# Designing an antibody Fv against a Thermoproteus ASCH domain-containing protein

Target, the ASCH domain-containing protein from Thermoproteus: MREEMGPILSFKEKYLERVLSGEKRVTIRLGALRPRFQLVYIACCGMLYGEAVITKVEYLRLRDIGEDVLREEGFGSLEEALSELRGLYPRIDLDDVVSVIRFSLIRRYEKPISINAIKRT

Starting Fv, numbered sequentially along each chain: VH: QVQLVESGGGVVRPGRSLRLSCAASGFTVSFSDMNWVRQAPGKGLEWVAYIRFGGSKKYYRDSVKGRFTISRDDSKNTLYLQMNSLRTEDTAVYYCARLTLFLLFLKRPPGYSSVWGLGTTVTVSS VL: DIVMTQSPLSLSVTPGEPASISCRSSQSLRKNSDVSYLDWYLQKPGHSPQLLIYLATFRGSGVPDRFSGSGSGTEYTLKISRVEAEDVGVYYCMQRFRTPYTFGQGTKLEIK

Predicted complex (target, then binder):
């Protein structure tokens, strides 16, 4: 069963500038996530930094991630990807289903805004 | 309900000033890029200016730069266009607009939509 | 300034038939992404404009699926698969790639 994904796409701070420059255009998430919306906010650290459009979502086992995706994420190998993902998902393994989410940055905000400010509107 | 209401238009002679106001409801002006777009009688749409959300950056078409000033008052949720040194070619219906939708979080339908006011008429003539 | 050129400037269409409007930009509206910063608006008679298509290909909220957008770079097309009476008005493309933002001249659509 697919789990729904809300309109926020969150990143670790170390990846944020690559996302906001348009350099990072793919992300790997645990599970078979179905986006509720094609438009998403780019978030980190309780703040929103921009907007993006989801252009493609693929579901596959982690072991089946293509070399193009690994390269785009900046991983030299599947083992490196697994190690990074275990920082977020301690029990992830190569047989787990992941979502490969491709996105295009629409705009970068001049100043980030608090997620709480958006919830009020 | 999301709404924009312009006011402040009128008939003035060249060289005079007008200030247009645009009251917003149903969304927060300071979290939206807000624009003025005008339409001369029988003509097409012409973008005039915008103020970028989250900051104070302002952008203008060349023909109004130095004469028009876009601004907002966050406490009143209102957008303004100060128009100085008016010329006959500034004659138009002026719309305030949110041309791009800020994404909605809470249970509102998602999507990109624009919000336009009904417009206010500015006539500059001798 | 980026010049937006629409064709045709006027269309007369029998209800139920398709319609197609072209928009050409003097510069690419595409940055480092798979999307182009090109929107389509409809201004119905006596009304304010309303969004139809954003980022060249995506329908705005509440817009019927008979409207579709295509194109990238400098060439864009709005298609209406079956024109209905409520589709009359003036259609504009607009670029949001670089200030000053600019509109095409408009295409007036009428029913025969």
């Amino acid at each position: 069963m697919r789990e729904e994904m809300g309109p926020i796409l969150s990143f670790k701070e170390k990846y944020l500038e690559r996302v906001l420059s348009g350099e990072k255009r793919v992300t790997i998430r645990l599970g078979a996530l179905r986006p509720r919306f094609q438009l998403v906010y780019i978030a980190c650290c309780g703040m929103l930094y921009g907007e993006a459009v989801i252009t493609k979502v693929e579901y596959l086992r982690l072991r089946d991630i293509g070399e193009d995706v690994l390269r785009e994420e900046g991983f030299g190998s599947l083992e490196e990807a697994l190690s990074e993902l275990r920082g977020l998902y301690p029990r992830i393994d190569l047989d787990d289903v992941v979502s490969v989410i491709r996105f295009s940055l629409i705009r970068r905000y001049e100043k980030p805004i608090s997620i709480n400010a958006i919830k009020r509107t | 309900q999301v709404q924009l209401v312009e006011s402040g238009g009128g008939v003035v002679r060249p060289g005079r000033s007008l200030r247009l106001s645009c009251a917003a409801s149903g969304f927060t002006v300071s979290f939206s890029d807000m624009n003025w777009v005008r339409q001369a009688p029988g003509k097409g749409l012409e973008w005039v200016a915008y103020i970028r959300f989250g900051g104070s950056k302002k952008y203008y078409r060349d023909s109004v730069k130095g004469r028009f000033t876009i601004s907002r008052d966050d406490s009143k949720n209102t957008l303004y266009l100060q128009m100085n040194s008016l010329r006959t070619e500034d004659t138009a219906v002026y719309y305030c607009a949110r041309l791009t939708l800020f994404l909605l979080f809470l249970k509102r339908p998602p999507g990109y939509s624009s919000v336009w006011g009904l417009g206010t008429t500015v006539t500059v003539s001798s | 300034d980026i010049v937006m050129t629409q064709s045709p400037l006027s269309l007369s269409v029998t209800p139920g038939e398709p319609a197609s409007i072209s928009c050409r930009s003097s510069q690419s509206l595409r940055k480092n992404s798979d999307v182009s910063y090109l929107d389509w608006y409809l201004q119905k008679p006596g009304h304010s404009p309303q969004l139809l298509i954003y980022l060249a290909t995506f329908r705005g909220s509440g817009v019927p699926d008979r409207f579709s957008g295509s194109g990238s770079g400098t060439e864009y097309t709005l298609k209406i698969s079956r024109v209905e009476a409520e589709d009359v008005g003036v259609y504009y493309c607009m670029q949001r790639f670089r200030t000053p933002y600019t509109f095409g001249q408009g295409t007036k659509l009428e029913i025969k």

All structures and changes in binding described here are predictions, not measurements.

## Design 1: heavy L106→K

Problem: With the starting Fv as the reference, what does heavy L106→K in CDR-H3 do?

Solution: Computed binding goes down. The leucine rests against target K119, whereas the lysine variant cannot be placed reliably. Repulsion between the two lysines is a plausible but uncertain cause. Leucine stays.

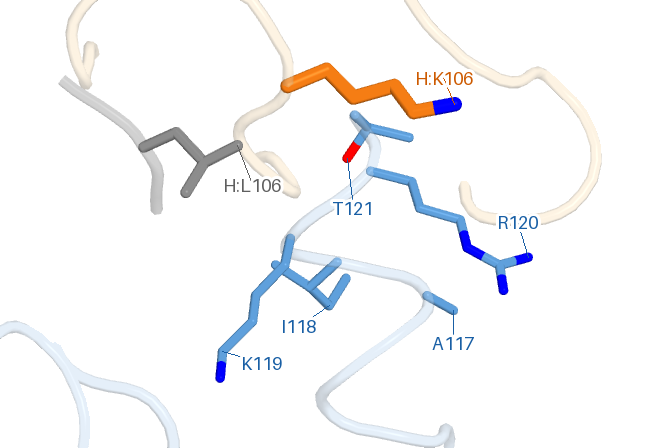
Heavy L106→K, overlaid on the earlier pose near target I118 and K119, with the old side chain gray, the new one orange and target residues blue. These views use one predicted model apiece and draw its polar contacts as dashes; a bond that most other predictions lack is treated as absent in the text.

## Design 2: heavy L101→P

Problem: How does CDR-H3 respond to heavy L101→P?

Solution: The mutation is predicted to improve binding and enters the reference. The leucine has no stable target partner. Proline grazes target L39, and light L55 gains contact with target V53. Proline restricts the backbone, so it may help by shaping the loop.

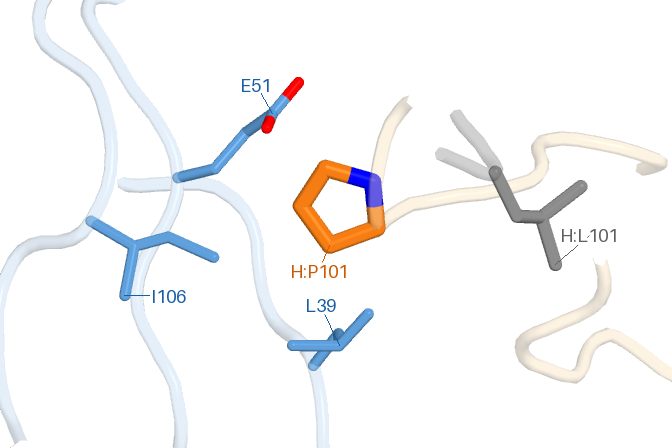
Heavy L101→P near target L39, E51 and I106, with the old binder overlaid on the new pose.

## Design 3: heavy F102→G and P109→G

Problem: What happens when heavy F102→G and P109→G put two glycines into CDR-H3?

Solution: Computed binding goes up, and both mutations carry forward. Heavy F102 lies against target L39, V40, Y41 and E51, while glycine only brushes L39. Heavy position 109 has no lasting contact before or after. Packing against target I118 passes from heavy L106 to F105.

These contacts do not explain the gain. Flexibility may let the loop settle better, but neither mutation can be credited alone.

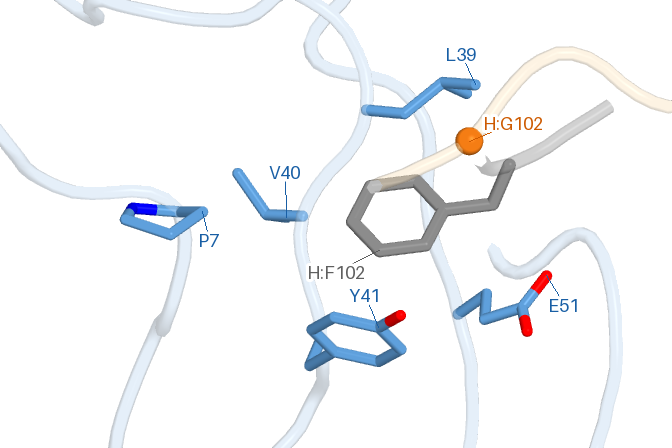
Heavy F102→G beside target L39, V40, Y41 and E51.

## Design 4: heavy F53→P

Problem: What is the effect of heavy F53→P in CDR-H2?

Solution: It is predicted to impair binding, so the reference stands. The phenyl ring covers target R107, Y109 and I113, whereas proline just reaches target E110. New hydrogen bonds from heavy R52 and Y112 to the target backbone apparently cannot repay the lost packing.

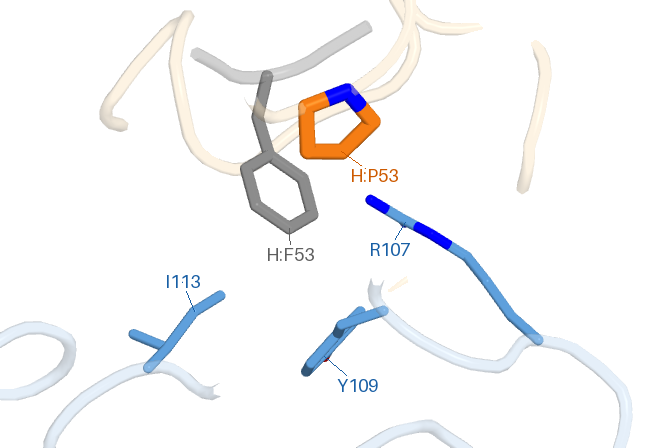
Heavy F53→P with target R107, Y109 and I113.

## Design 5: heavy L103→F

Problem: How does a larger side chain, heavy L103→F, fare in CDR-H3?

Solution: Computed binding holds about level, and leucine stays. It contacts target P7 and Y41, while phenylalanine meets target L39, V40, Y41 and E51. The ring seems to trade one patch for another of similar value, keeping Y41.

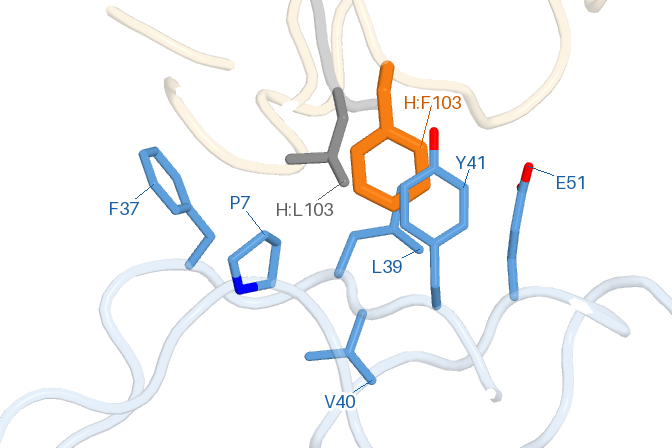
Heavy L103→F among target P7, L39, V40, Y41 and E51.

## Design 6: heavy F31→D and P110→A

Problem: What follows from pairing heavy F31→D in CDR-H1 with heavy P110→A in CDR-H3?

Solution: Computed binding goes down, and neither mutation is kept. Heavy F31 sits against target I113, A117 and I118, and heavy P110 against target F37. Neither replacement holds a contact. The pose shifts, and heavy L103, F105 and Y112 also lose packing. Aspartate suits a hydrophobic patch poorly and alanine offers less surface, so either or both could be responsible.

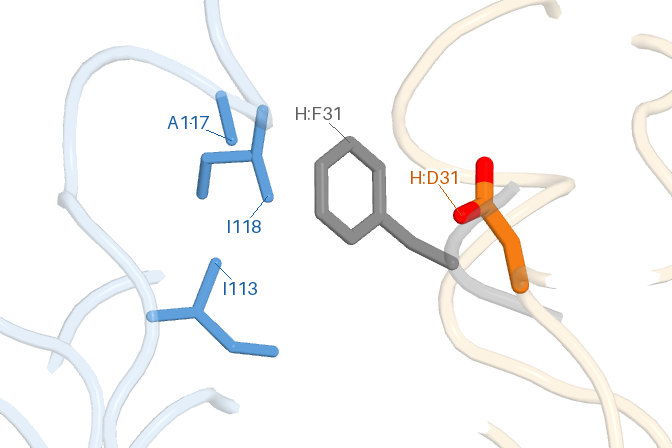
Heavy F31→D near target I113, A117 and I118.

## Design 7: light L55→Y

Problem: What does an aromatic ring do in CDR-L2, with light L55→Y?

Solution: It is predicted to impair binding severely and is dropped. Leucine spans target V53 and I106, both on strands, but tyrosine retains only I106. The pose moves, breaking the salt bridge from heavy R52 to target E110 and CDR-H3 contacts with target P7 and F37. The ring is probably too bulky here.

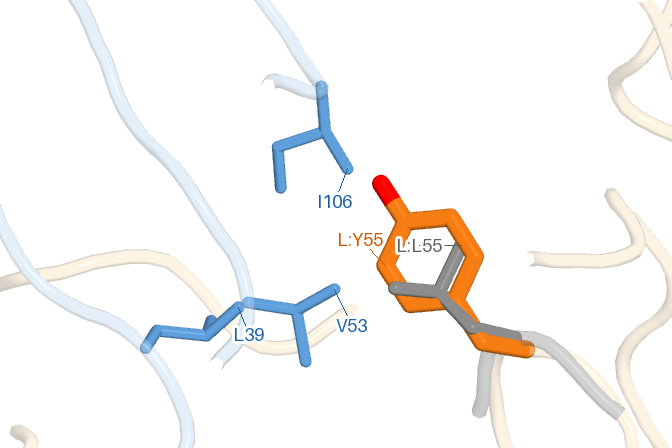
Light L55→Y with target L39, V53 and I106.

## Design 8: light V35→S

Problem: Does light V35→S in CDR-L1 change predicted binding?

Solution: Computed binding goes down sharply, so valine remains. It makes only glancing contact with target V53, T55 and S104, yet the serine variant has no trustworthy pose. Such faint contacts do not explain the loss; valine may instead support the loop's shape.

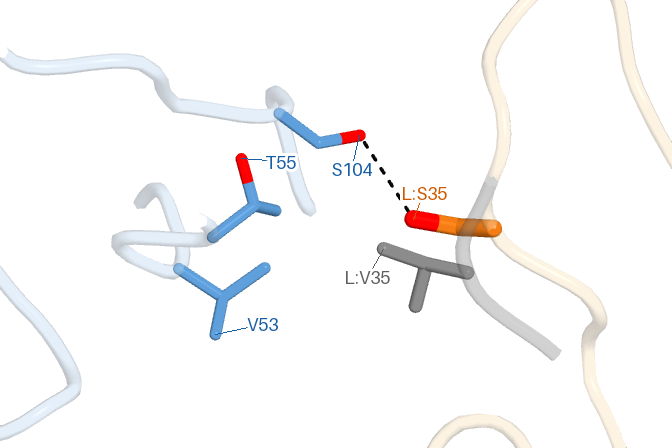
Light V35→S near target V53, T55 and S104.

## Design 9: heavy R52→E

Problem: What comes of reversing a CDR-H2 charge with heavy R52→E?

Solution: Computed binding goes up, making this design the reference. Arginine forms a salt bridge with target E110 but lies near the positive target R107. Glutamate removes both interactions and sits near the negative E110, so charge alone gives no clear explanation.

Elsewhere, heavy F31 gains target T121 and heavy L106 gains target I118, while heavy L103 loses target P7 and light L55 loses target V53. Relief near R107 and this repacking may both contribute.

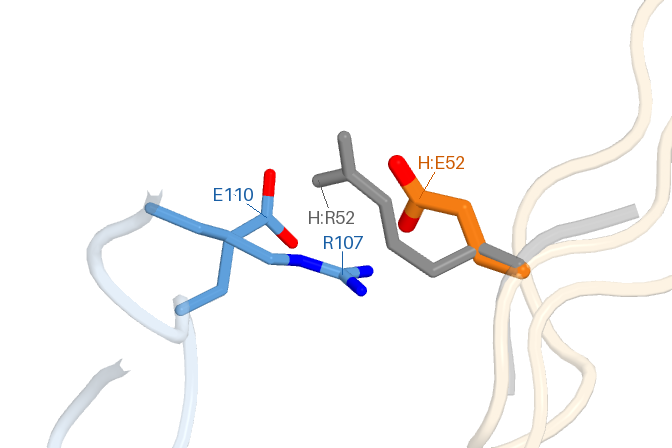
Heavy R52→E with target R107 and E110.

## Design 10: heavy L103→Q

Problem: How does a polar side chain, heavy L103→Q, fare in CDR-H3?

Solution: Predicted binding is about the same, and the reference stands. Leucine lies against target Y41 and hydrogen-bonds to it through the backbone. Glutamine bonds to target E51 instead, while heavy L104 takes over packing against Y41. These and other exchanges appear to cancel out.

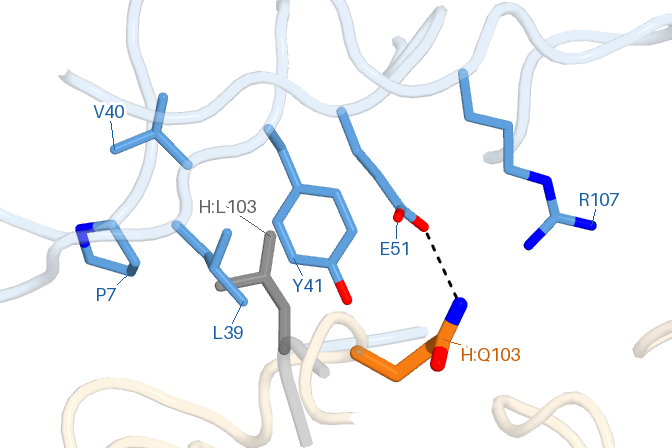
Heavy L103→Q near target L39, Y41 and E51.

## Design 11: heavy F53→L

Problem: What happens when heavy F53→L makes this CDR-H2 residue aliphatic?

Solution: Computed binding hardly moves, and phenylalanine stays. Leucine keeps contact with target R107 and Y109 but misses I113, and light Y54 loses target L39. Comparison with proline suggests that a sizeable hydrophobic side chain matters here more than aromaticity.

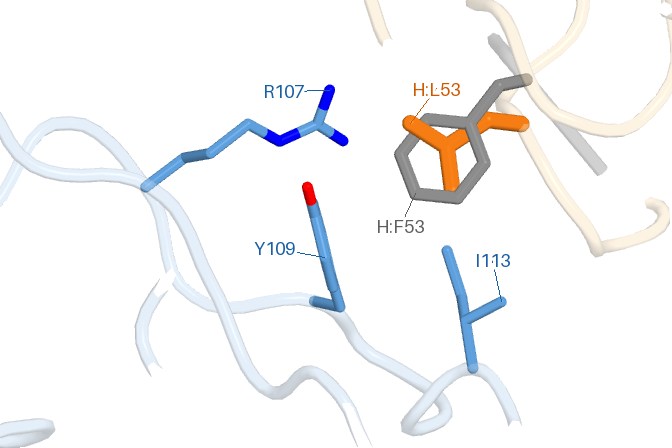
Heavy F53→L beside target R107, Y109 and I113.

## Design 12: light Y54→D

Problem: What does the framework mutation light Y54→D do?

Solution: It is predicted to impair binding greatly and is not kept. Tyrosine leans on target L39, while the aspartate variant yields no dependable pose. Replacing a broad ring with a charge beside a hydrophobic residue is probably costly, though the structural cause is uncertain.

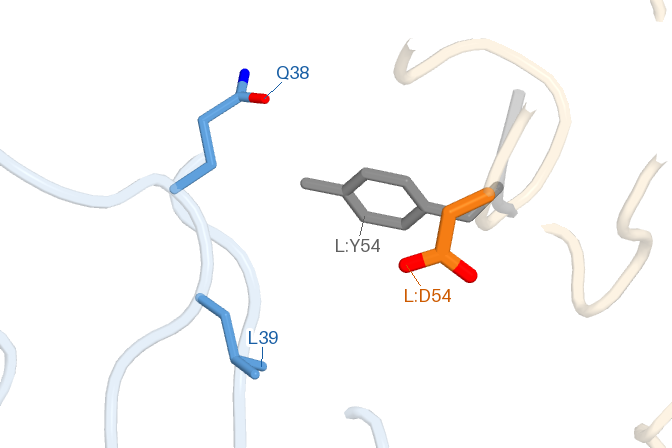
Light Y54→D near target Q38 and L39.

## Design 13: heavy F105→N

Problem: How does CDR-H3 respond to heavy F105→N?

Solution: Computed binding is essentially unchanged, so the reference stays. In that design phenylalanine only skims target I118, and asparagine finds no steady partner. There seems to be little packing to lose.

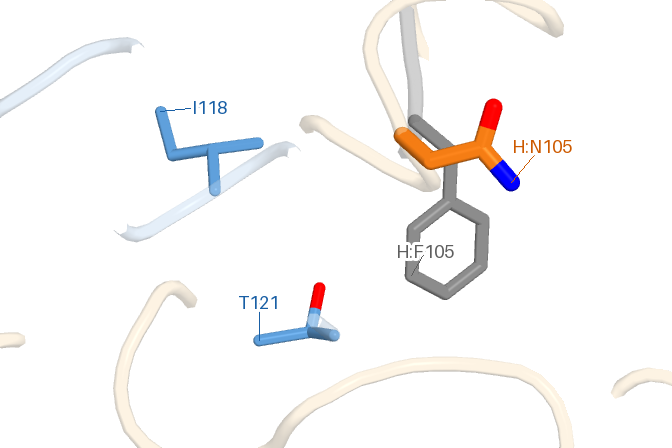
Heavy F105→N near target I118 and T121.

## Design 14: heavy K57→N

Problem: What comes of removing a CDR-H2 charge with heavy K57→N?

Solution: Predicted binding stays about level, and lysine is retained. Its salt bridge with target E110 gives way to a faint contact. The bridge may be worth little, as is common when water competes for the charges.

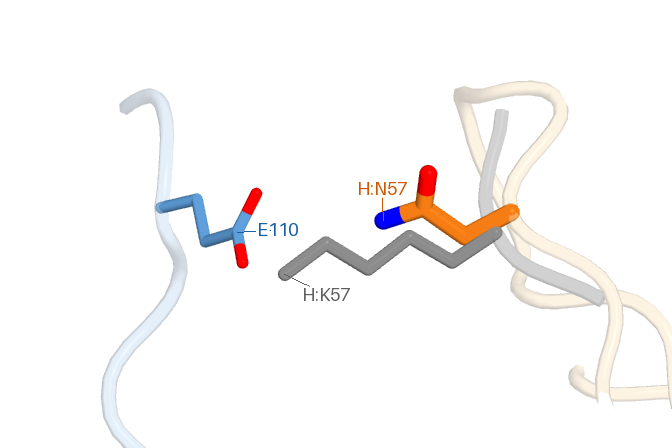
Heavy K57→N beside target E110.

## The final design and what the predictions favor

The best overall is design 9, carrying heavy R52→E, L101→P, F102→G and P109→G. Its computed binding is far better than that of the starting Fv, and its interface is modelled with moderate confidence.

Final sequence: VH: QVQLVESGGGVVRPGRSLRLSCAASGFTVSFSDMNWVRQAPGKGLEWVAYIEFGGSKKYYRDSVKGRFTISRDDSKNTLYLQMNSLRTEDTAVYYCARLTPGLLFLKRGPGYSSVWGLGTTVTVSS VL: DIVMTQSPLSLSVTPGEPASISCRSSQSLRKNSDVSYLDWYLQKPGHSPQLLIYLATFRGSGVPDRFSGSGSGTEYTLKISRVEAEDVGVYYCMQRFRTPYTFGQGTKLEIK

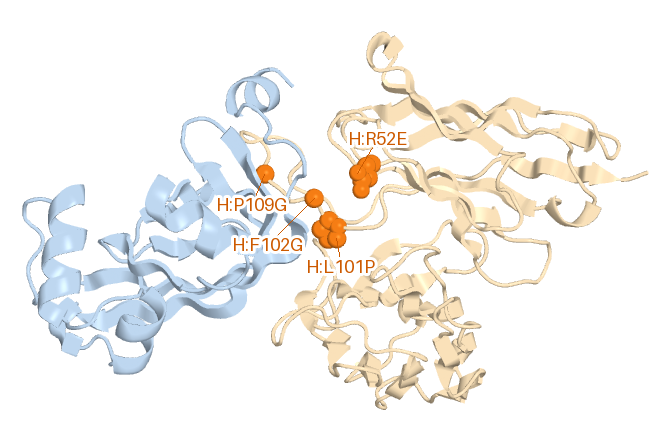
The final complex, with the target pale blue, the binder pale orange and mutated side chains as orange spheres.

The predictions favor hydrophobic coverage of two target regions. Light Y54, L55 and F58 and heavy L103 meet the strand residues L39, Y41, V53 and I106. Heavy F31, F53 and L106 cover the target's C-terminal stretch, including Y109, I113 and I118. Salt bridges from heavy D33 to target R107 and light D34 to target R25 persist, though neither is tested.

They also favor tyrosine at light 54, leucine at light 55, valine at light 35, phenylalanine or leucine at heavy 53, and glutamate over arginine at heavy 52. CDR-H3 does better with proline at 101 and the glycine pair at 102 and 109, while heavy 57, 103 and 105 tolerate the replacements tried.

They disfavor lysine at heavy 106, proline at heavy 53, aspartate at light 54, tyrosine at light 55, serine at light 35, and heavy F31→D combined with P110→A.